The target is a bacterial YecA family protein.

Target sequence: MTEETAATYDEVQDALHRLGLESHPAEVQGRLCGRTCAAGDMEFDAWLGKVAPEYDPSNALASESLEPLRRLHKATRLQLNDPNMRFEPLLPPDSVALASRVEALGDWCLGFLEGMAEGGIRDVDGLPGDAAEVARDLVELSQAGSFELEGGEEDEDAYVELVEYLRTATLLVMEELQPTSAPPLGSGATFH

Starting minibinder sequence: MPRAKRLRDLMEEMVRKKYGLAIKLYRKRKRRLSIRGKESPNYDDLLEEMKEAFEEYIERLRR

The two are predicted to dock like this:
């Protein structure tokens, strides 16, 4: 089986721009993660209809613009179920200024909360297990763009630790909300 | 006028929770894989490494 290359942040941004969308990649992936946690896997075409509701599928050029979104969708579904916990939130690369990375982290968290609402979860305090506490933490993290930055290595380390928290917390929510419904293998593939 | 929180204050709050969440996550996923007859990664070794790293990090903050 050929391993598919995950889409980069910039590739996803370019695809969204080509579709005429102002959405940021972090928010888009966060929303996919939250929707998946709340309601289970979503087929690409259904997900695309949420991301780009005005997309015309008869436009051949727009179809070619979709490839990074196809890779993102597939990689995200696989990562949320990966036994090795290799889920990576889609965030700007380390070459991007810290303030912009922190803002994107906030966008990711906001997207996740919106995705859960799209999946039918409107009262985060009613969530089971630790998912309610995680959701409240994500509300706080969604405001990360307003946090004070002093710069330097301590703020860089803080960002890294917040991303690591986000990885763990997302997988925990997935595990608590979809323990029996999410296949560990790709949903369109037949495995024995 | 609300005061902006510092990023590292937010980080310290979340880091204190991360290890406990990871323990619960790894135990739940190991159980789910076992019920499905699948072999899990060695989560116990990963948890021990994470616990050691977390304890070292907390000790640095106290300095």

All structures and all effects of sequence changes described here are computed predictions, not measurements.

For the R16->E variant, binding to the target probably persists unchanged. Position 16 lies in the binder's first helix, and neither arginine nor glutamate makes a lasting contact with the target from there. That plausibly explains why even a reversal of charge matters so little. The starting design remains the parent, the best design so far, on which the next variant is built.

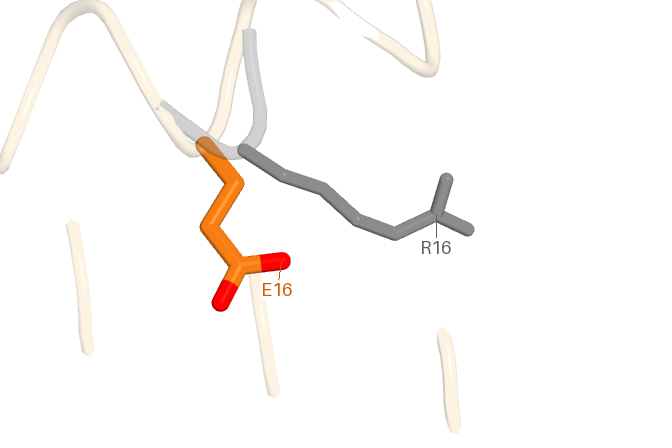
R16->E, with the old side chain gray and the new one orange; target residues, blue in close-ups, are too distant to appear here. Only one of the repeated predictions is pictured each time, with dashes for its possible hydrogen bonds; the description keeps to bonds found in a majority of the models.

The variant with M14->L and L21->Y has higher predicted affinity than the parent. Both positions are in helix 1. Leucine at 14 rests against the same target residues as methionine did: D137, L141, L162 and Y165. Tyrosine at 21 keeps the packing against target D130, V134, Y165 and L172 and adds a hydrogen bond to E133. A ring tipped with a hydroxyl suits a greasy patch with an acidic rim, although the gain cannot be assigned to either mutation alone. Both are carried forward.

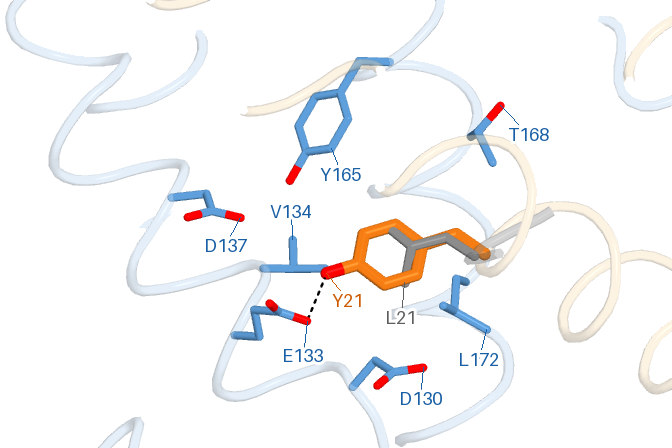
L21->Y among target D130, E133, V134, D137, Y165, T168 and L172.

The mutation R6->E has a neutral predicted effect on binding. In the binder's N-terminal loop, arginine forms a salt bridge with target E150, whereas glutamate puts a negative charge near both E148 and E150. This looks costly, but an exposed loop may have enough water and freedom around it to soften the repulsion. The parent is kept.

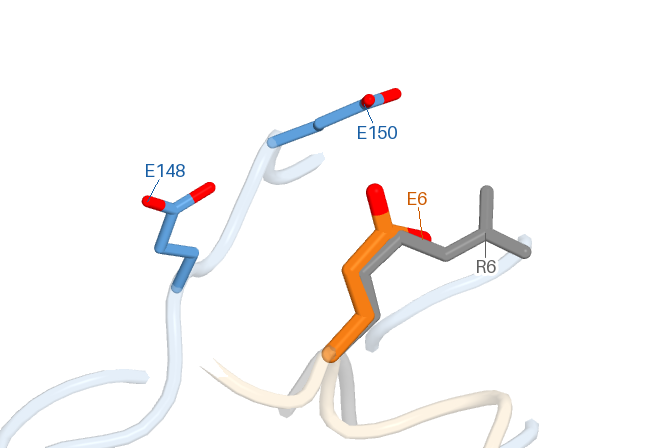
R6->E beside target E148 and E150.

With K17->D and I35->L, both in helix 1, binding probably deteriorates. Binder K17 forms salt bridges with target E133 and D137; aspartate faces the same two carboxylates with a like charge, and binder Y21 also loses its hydrogen bond to E133. Position 35 gives up only a glancing contact with target P183. The charge reversal is therefore the likelier cause, and neither mutation is kept.

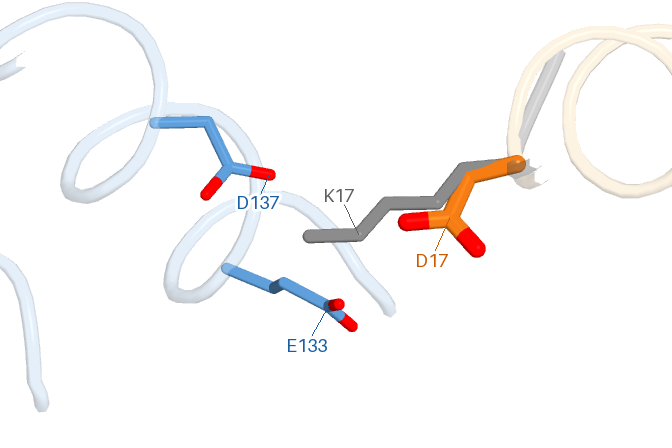
K17->D beside target E133 and D137.

The variant with R29->E and I35->A has lower predicted affinity than the parent. From helix 1, binder R29 donates hydrogen bonds to the backbone of target L80 and D82, pairs with E175, and lies against N81 and M85. Glutamate can supply neither the donors nor the positive charge, and merely grazes target P83. Alanine at 35 has no lasting contact, but isoleucine had little to lose, so the missing arginine network is the more plausible explanation. The parent stays.

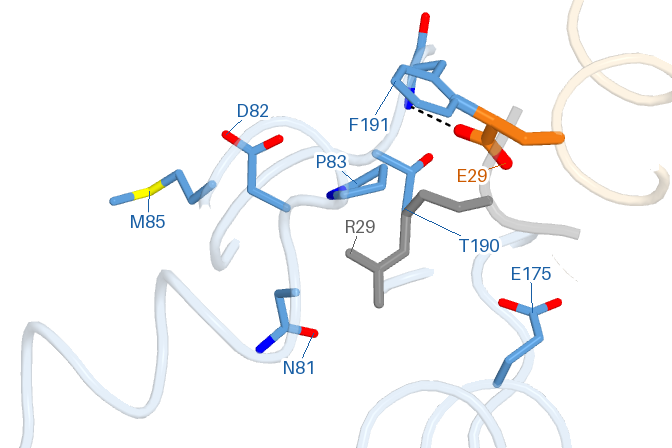
R29->E with target N81, D82, P83, M85, E175, T190 and F191.

The mutation R29->H is predicted to be strongly unfavorable for binding. Histidine retains only the contact with target M85, and the binder's P41 and Y43 also lose contacts with the target loop at P83 and N84. This single mutation isolates the value of R29. Since both replacements fare poorly, the site appears to need arginine's reach, charge and multiple donors, although the contacts do not clearly explain why histidine does worse than glutamate. Arginine is retained.

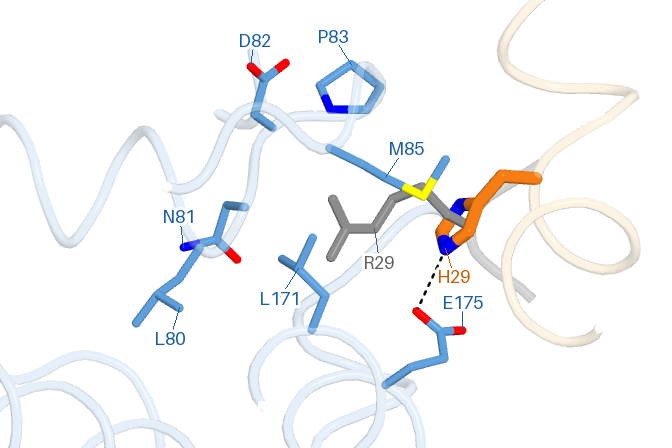
R29->H with target L80, N81, D82, P83, M85, L171 and E175.

For the L10->I and L33->Y variant, binding probably stays about the same. In helix 1, isoleucine at 10 still meets target E140 and F147 but no longer reaches L141. Tyrosine at 33 only brushes target P83, against which leucine packed. These small losses seem tolerable, or are offset by new contacts such as that of binder L7 with target D155. Neither mutation is adopted.

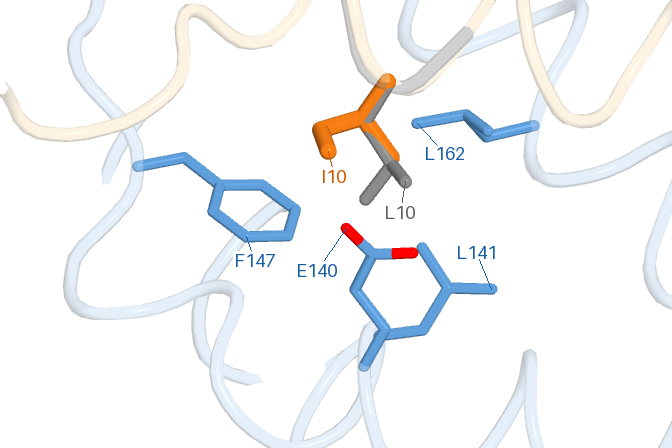
L10->I among target E140, L141, F147 and L162.

The variant with R8->Y and L25->W has lower modelled affinity than the parent. Near the start of helix 1, tyrosine at 8 still touches target E154 but cannot form arginine's salt bridge. Tryptophan at 25 keeps target M85 and L171, loses L172 and reaches P83 and E175, while binder R29 loses its hydrogen bond to target L80. The bulky ring may disturb that neighboring arginine, but the lost charge pair could matter as much. Both mutations are dropped.

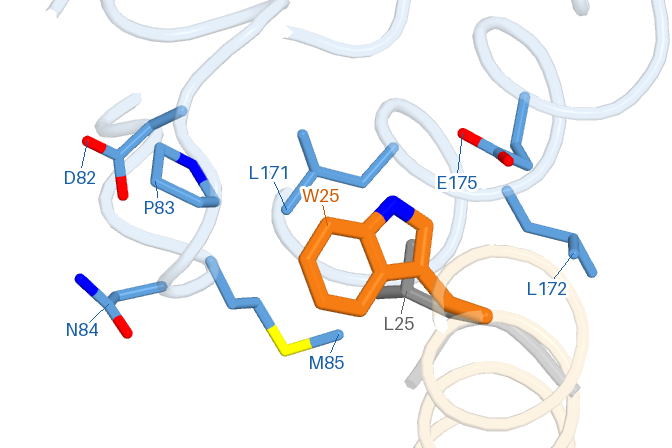
L25->W with target D82, P83, N84, M85, L171, L172 and E175.

Together, L14->P and Y26->W have a strongly unfavorable predicted effect on binding. In the parent, L14 sits against target D137, L141, L162 and Y165, and Y26 against target M85. The variant cannot be placed reliably on the target, so its contacts are unknown. Proline lacks the backbone NH that a helix needs, making disruption of helix 1 a reasonable inference, though the tryptophan may contribute. The parent is unchanged.

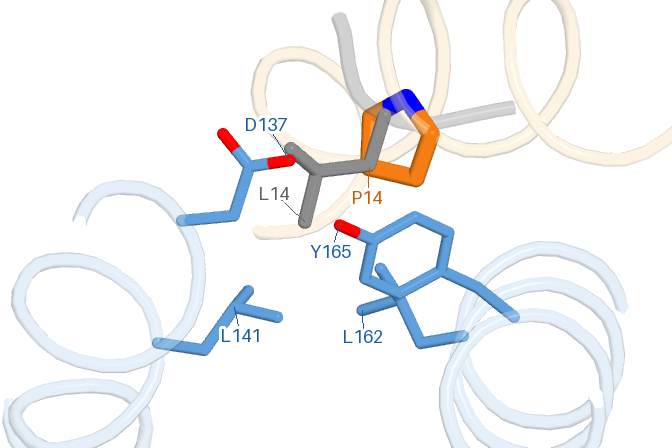
L14->P with target D137, L141, L162 and Y165.

For the A4->P and G37->Y variant, binding probably improves. The direct contacts do not explain this: loop position 4 only skims target E148 before and after, and position 37 in helix 1 has no stable partner in either form. Elsewhere, contacts shift both ways, with binder F54 gaining target M85 as binder Y26 loses it. Adding a loop proline and replacing a helical glycine could each stiffen the binder, but that is conjecture. This variant becomes the parent.

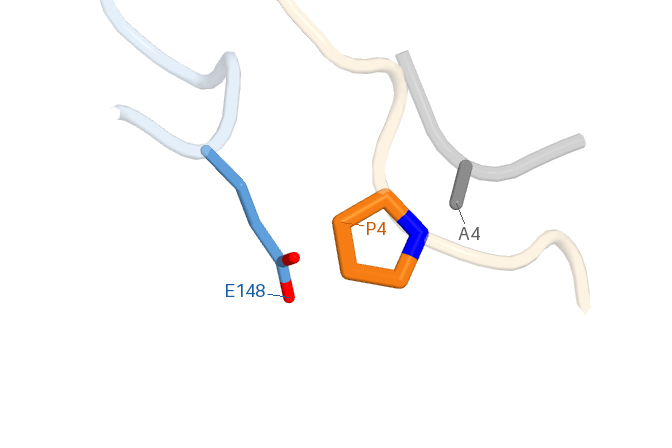
A4->P beside target E148.

The K28->L variant has higher predicted affinity than this new parent. Lysine at this helix 1 position lies against target L172, E175 and E176 without forming a salt bridge, and leucine keeps the contacts with both glutamates. One turn away, binder K24 gains packing against target L172 and a salt bridge with E176. Leucine may favor the helix while leaving that carboxylate to a better placed lysine, so acidic neighbors do not always call for a positive charge. The mutation is carried forward.

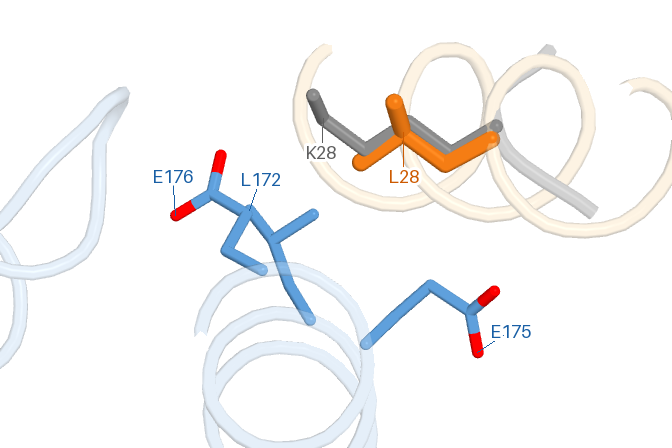
K28->L beside target L172, E175 and E176.

The pair R6->S and V15->R is neutral for predicted binding. Serine in the loop gives up arginine's packing against target E148 and only grazes F147. In helix 1, arginine at 15 remains as marginal to target E161 as valine was, and no salt bridge forms despite the opposite charges. Both positions appear peripheral, and the parent is kept.

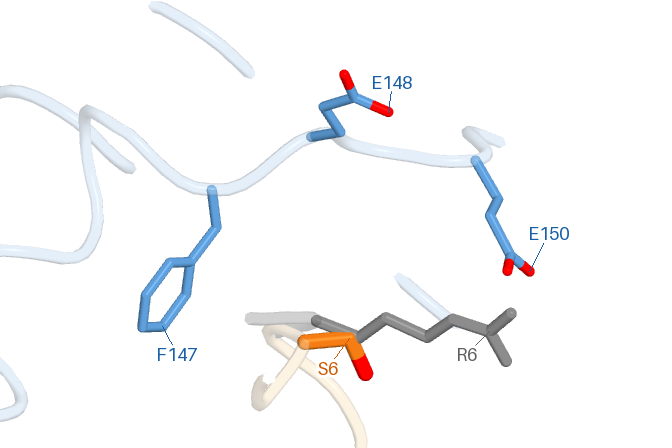
R6->S near target F147, E148 and E150.

With L46->Y and L61->F, both in helix 2, binding probably persists unchanged. Tyrosine at 46 reaches target L185, where leucine had no regular contact. At 61, leucine lightly touches target E164 and T168, and phenylalanine only T168. Larger rings at the fringe of the interface seem to add little, and neither is retained.

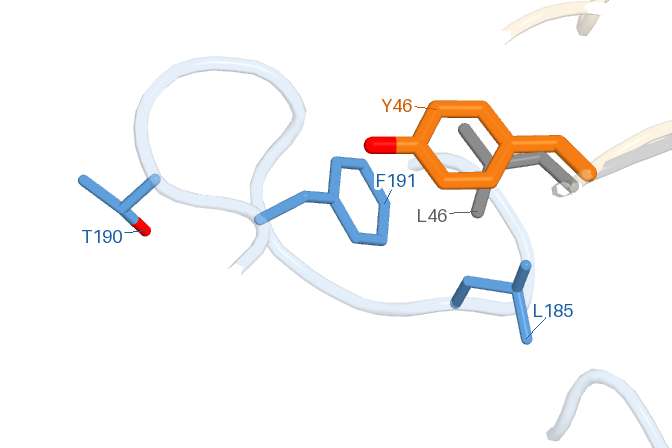
L46->Y near target L185, T190 and F191.

The variant with P4->R and R6->Q has predicted affinity similar to the parent's. Both original loop residues lean on target E148. In their place, arginine at 4 forms a hydrogen bond to the backbone of target S146, and glutamine at 6 forms one to target E150. Exposed hydrogen bonds compete with water, which may be why trading packing for them brings no clear gain. The parent stays.

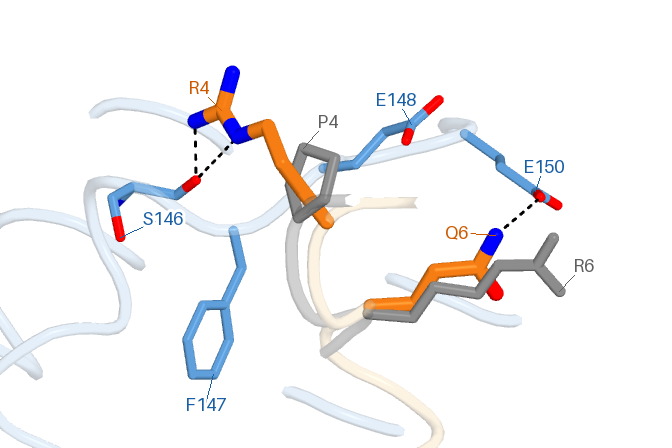
P4->R and R6->Q with target S146, F147, E148 and E150.

The combination of Y37->R and Y57->F is predicted to be unfavorable for binding. In helix 2, binder Y57 rests on target M85 and forms a hydrogen bond to T168. Phenylalanine packs against M85, T168 and L171 but lacks the hydroxyl for that bond. Arginine at 37 loses a faint contact with target L185. The missing hydrogen bond is a plausible cause, yet Y37 arrived with an earlier improvement and may matter too. Both tyrosines are kept.

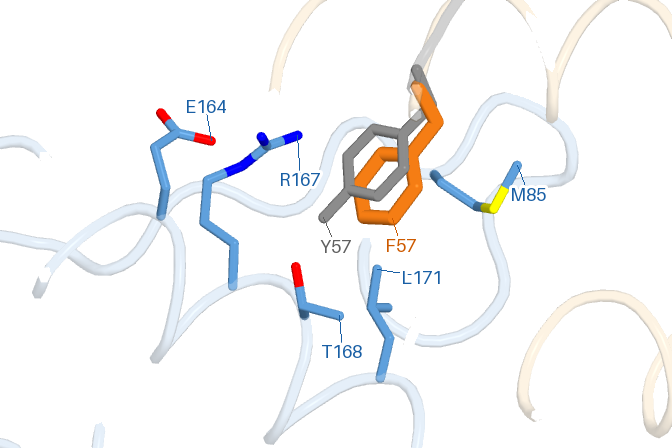
Y57->F among target M85, E164, R167, T168 and L171.

For the L7->V and E13->D variant, binding probably changes little. At the start of helix 1, binder L7 fits among target V102, L149, A158, Y159 and L162. The smaller valine keeps L149 and A158, and adds F147 and a backbone hydrogen bond with E148. Shortening binder E13 to aspartate withdraws a negative charge from target D137 and E140. Reduced packing and relieved repulsion may cancel, or both may be minor. Neither mutation is adopted.

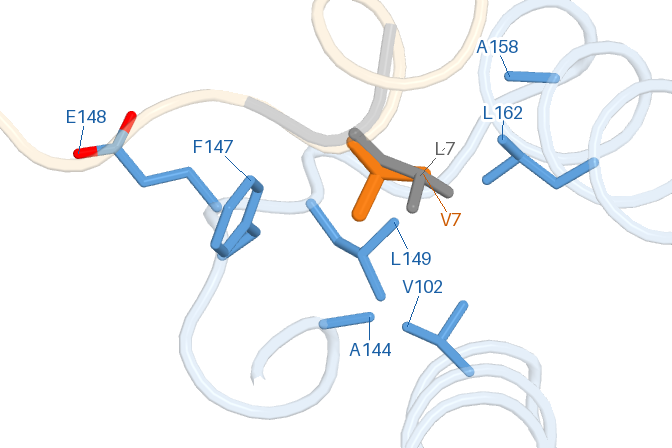
L7->V among target V102, A144, F147, E148, L149, A158 and L162.

The variant with L14->N and L61->M has lower predicted affinity than the parent. Asparagine at 14 still touches target D137 and Y165 but loses L141 and L162, while methionine at 61 stays at the margin near target T168. A polar amide is a poor partner for two leucines, so position 14 is the likelier source of the loss. The parent is retained.

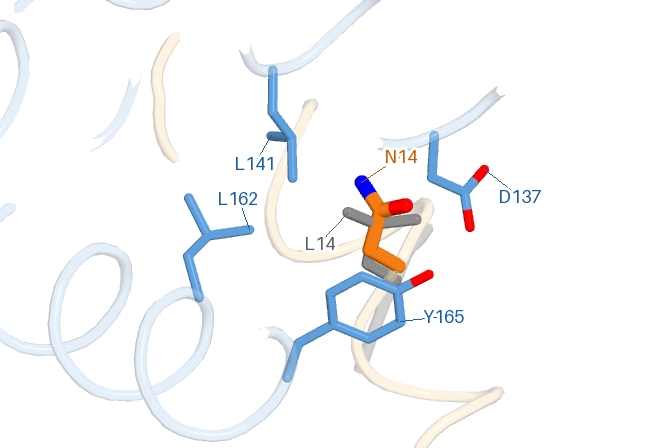
L14->N among target D137, L141, L162 and Y165.

The best design overall carries A4->P, M14->L, L21->Y, K28->L and G37->Y. Its predicted binding is far better than that of the starting design, and its interface is modelled with confidence.

Final sequence: MPRPKRLRDLMEELVRKKYGYAIKLYRLRKRRLSIRYKESPNYDDLLEEMKEAFEEYIERLRR

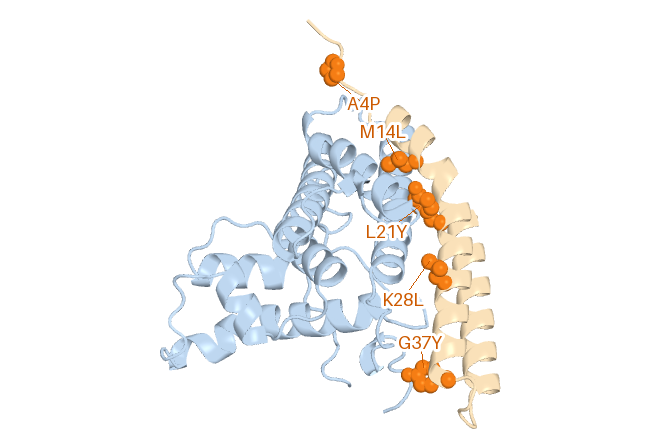
The final complex, with the target pale blue, the binder pale orange and the side chains that differ from the start as orange spheres.

Against this target, the predictions favor a long helix with a hydrophobic stripe bordered by positive charges. Binder L7, L10, M11 and L14 cover the target patch around L141, F147, A158 and L162, and binder Y21, L25 and L28 extend the stripe past target Y165 and L172 to E176. Medium-sized nonpolar side chains suit most of these places, while tyrosine at 21, and perhaps at 57 in helix 2, usefully combines packing with a hydrogen bond.

Along the border, the clearest preference is for arginine at 29, linking the target backbone at L80 and D82 with E175. The predictions also appear to favor positive residues at 17, facing target E133 and D137, and possibly at 8, facing target E154. They favor keeping P4 and Y37 as a pair, for uncertain reasons, and tolerate the changes tried at 6, 15, 16 and 46. They argue against replacing R29 and, less certainly because these mutations came in pairs, against an acid at 17, a bulky ring at 25, and proline or a small polar side chain at 14.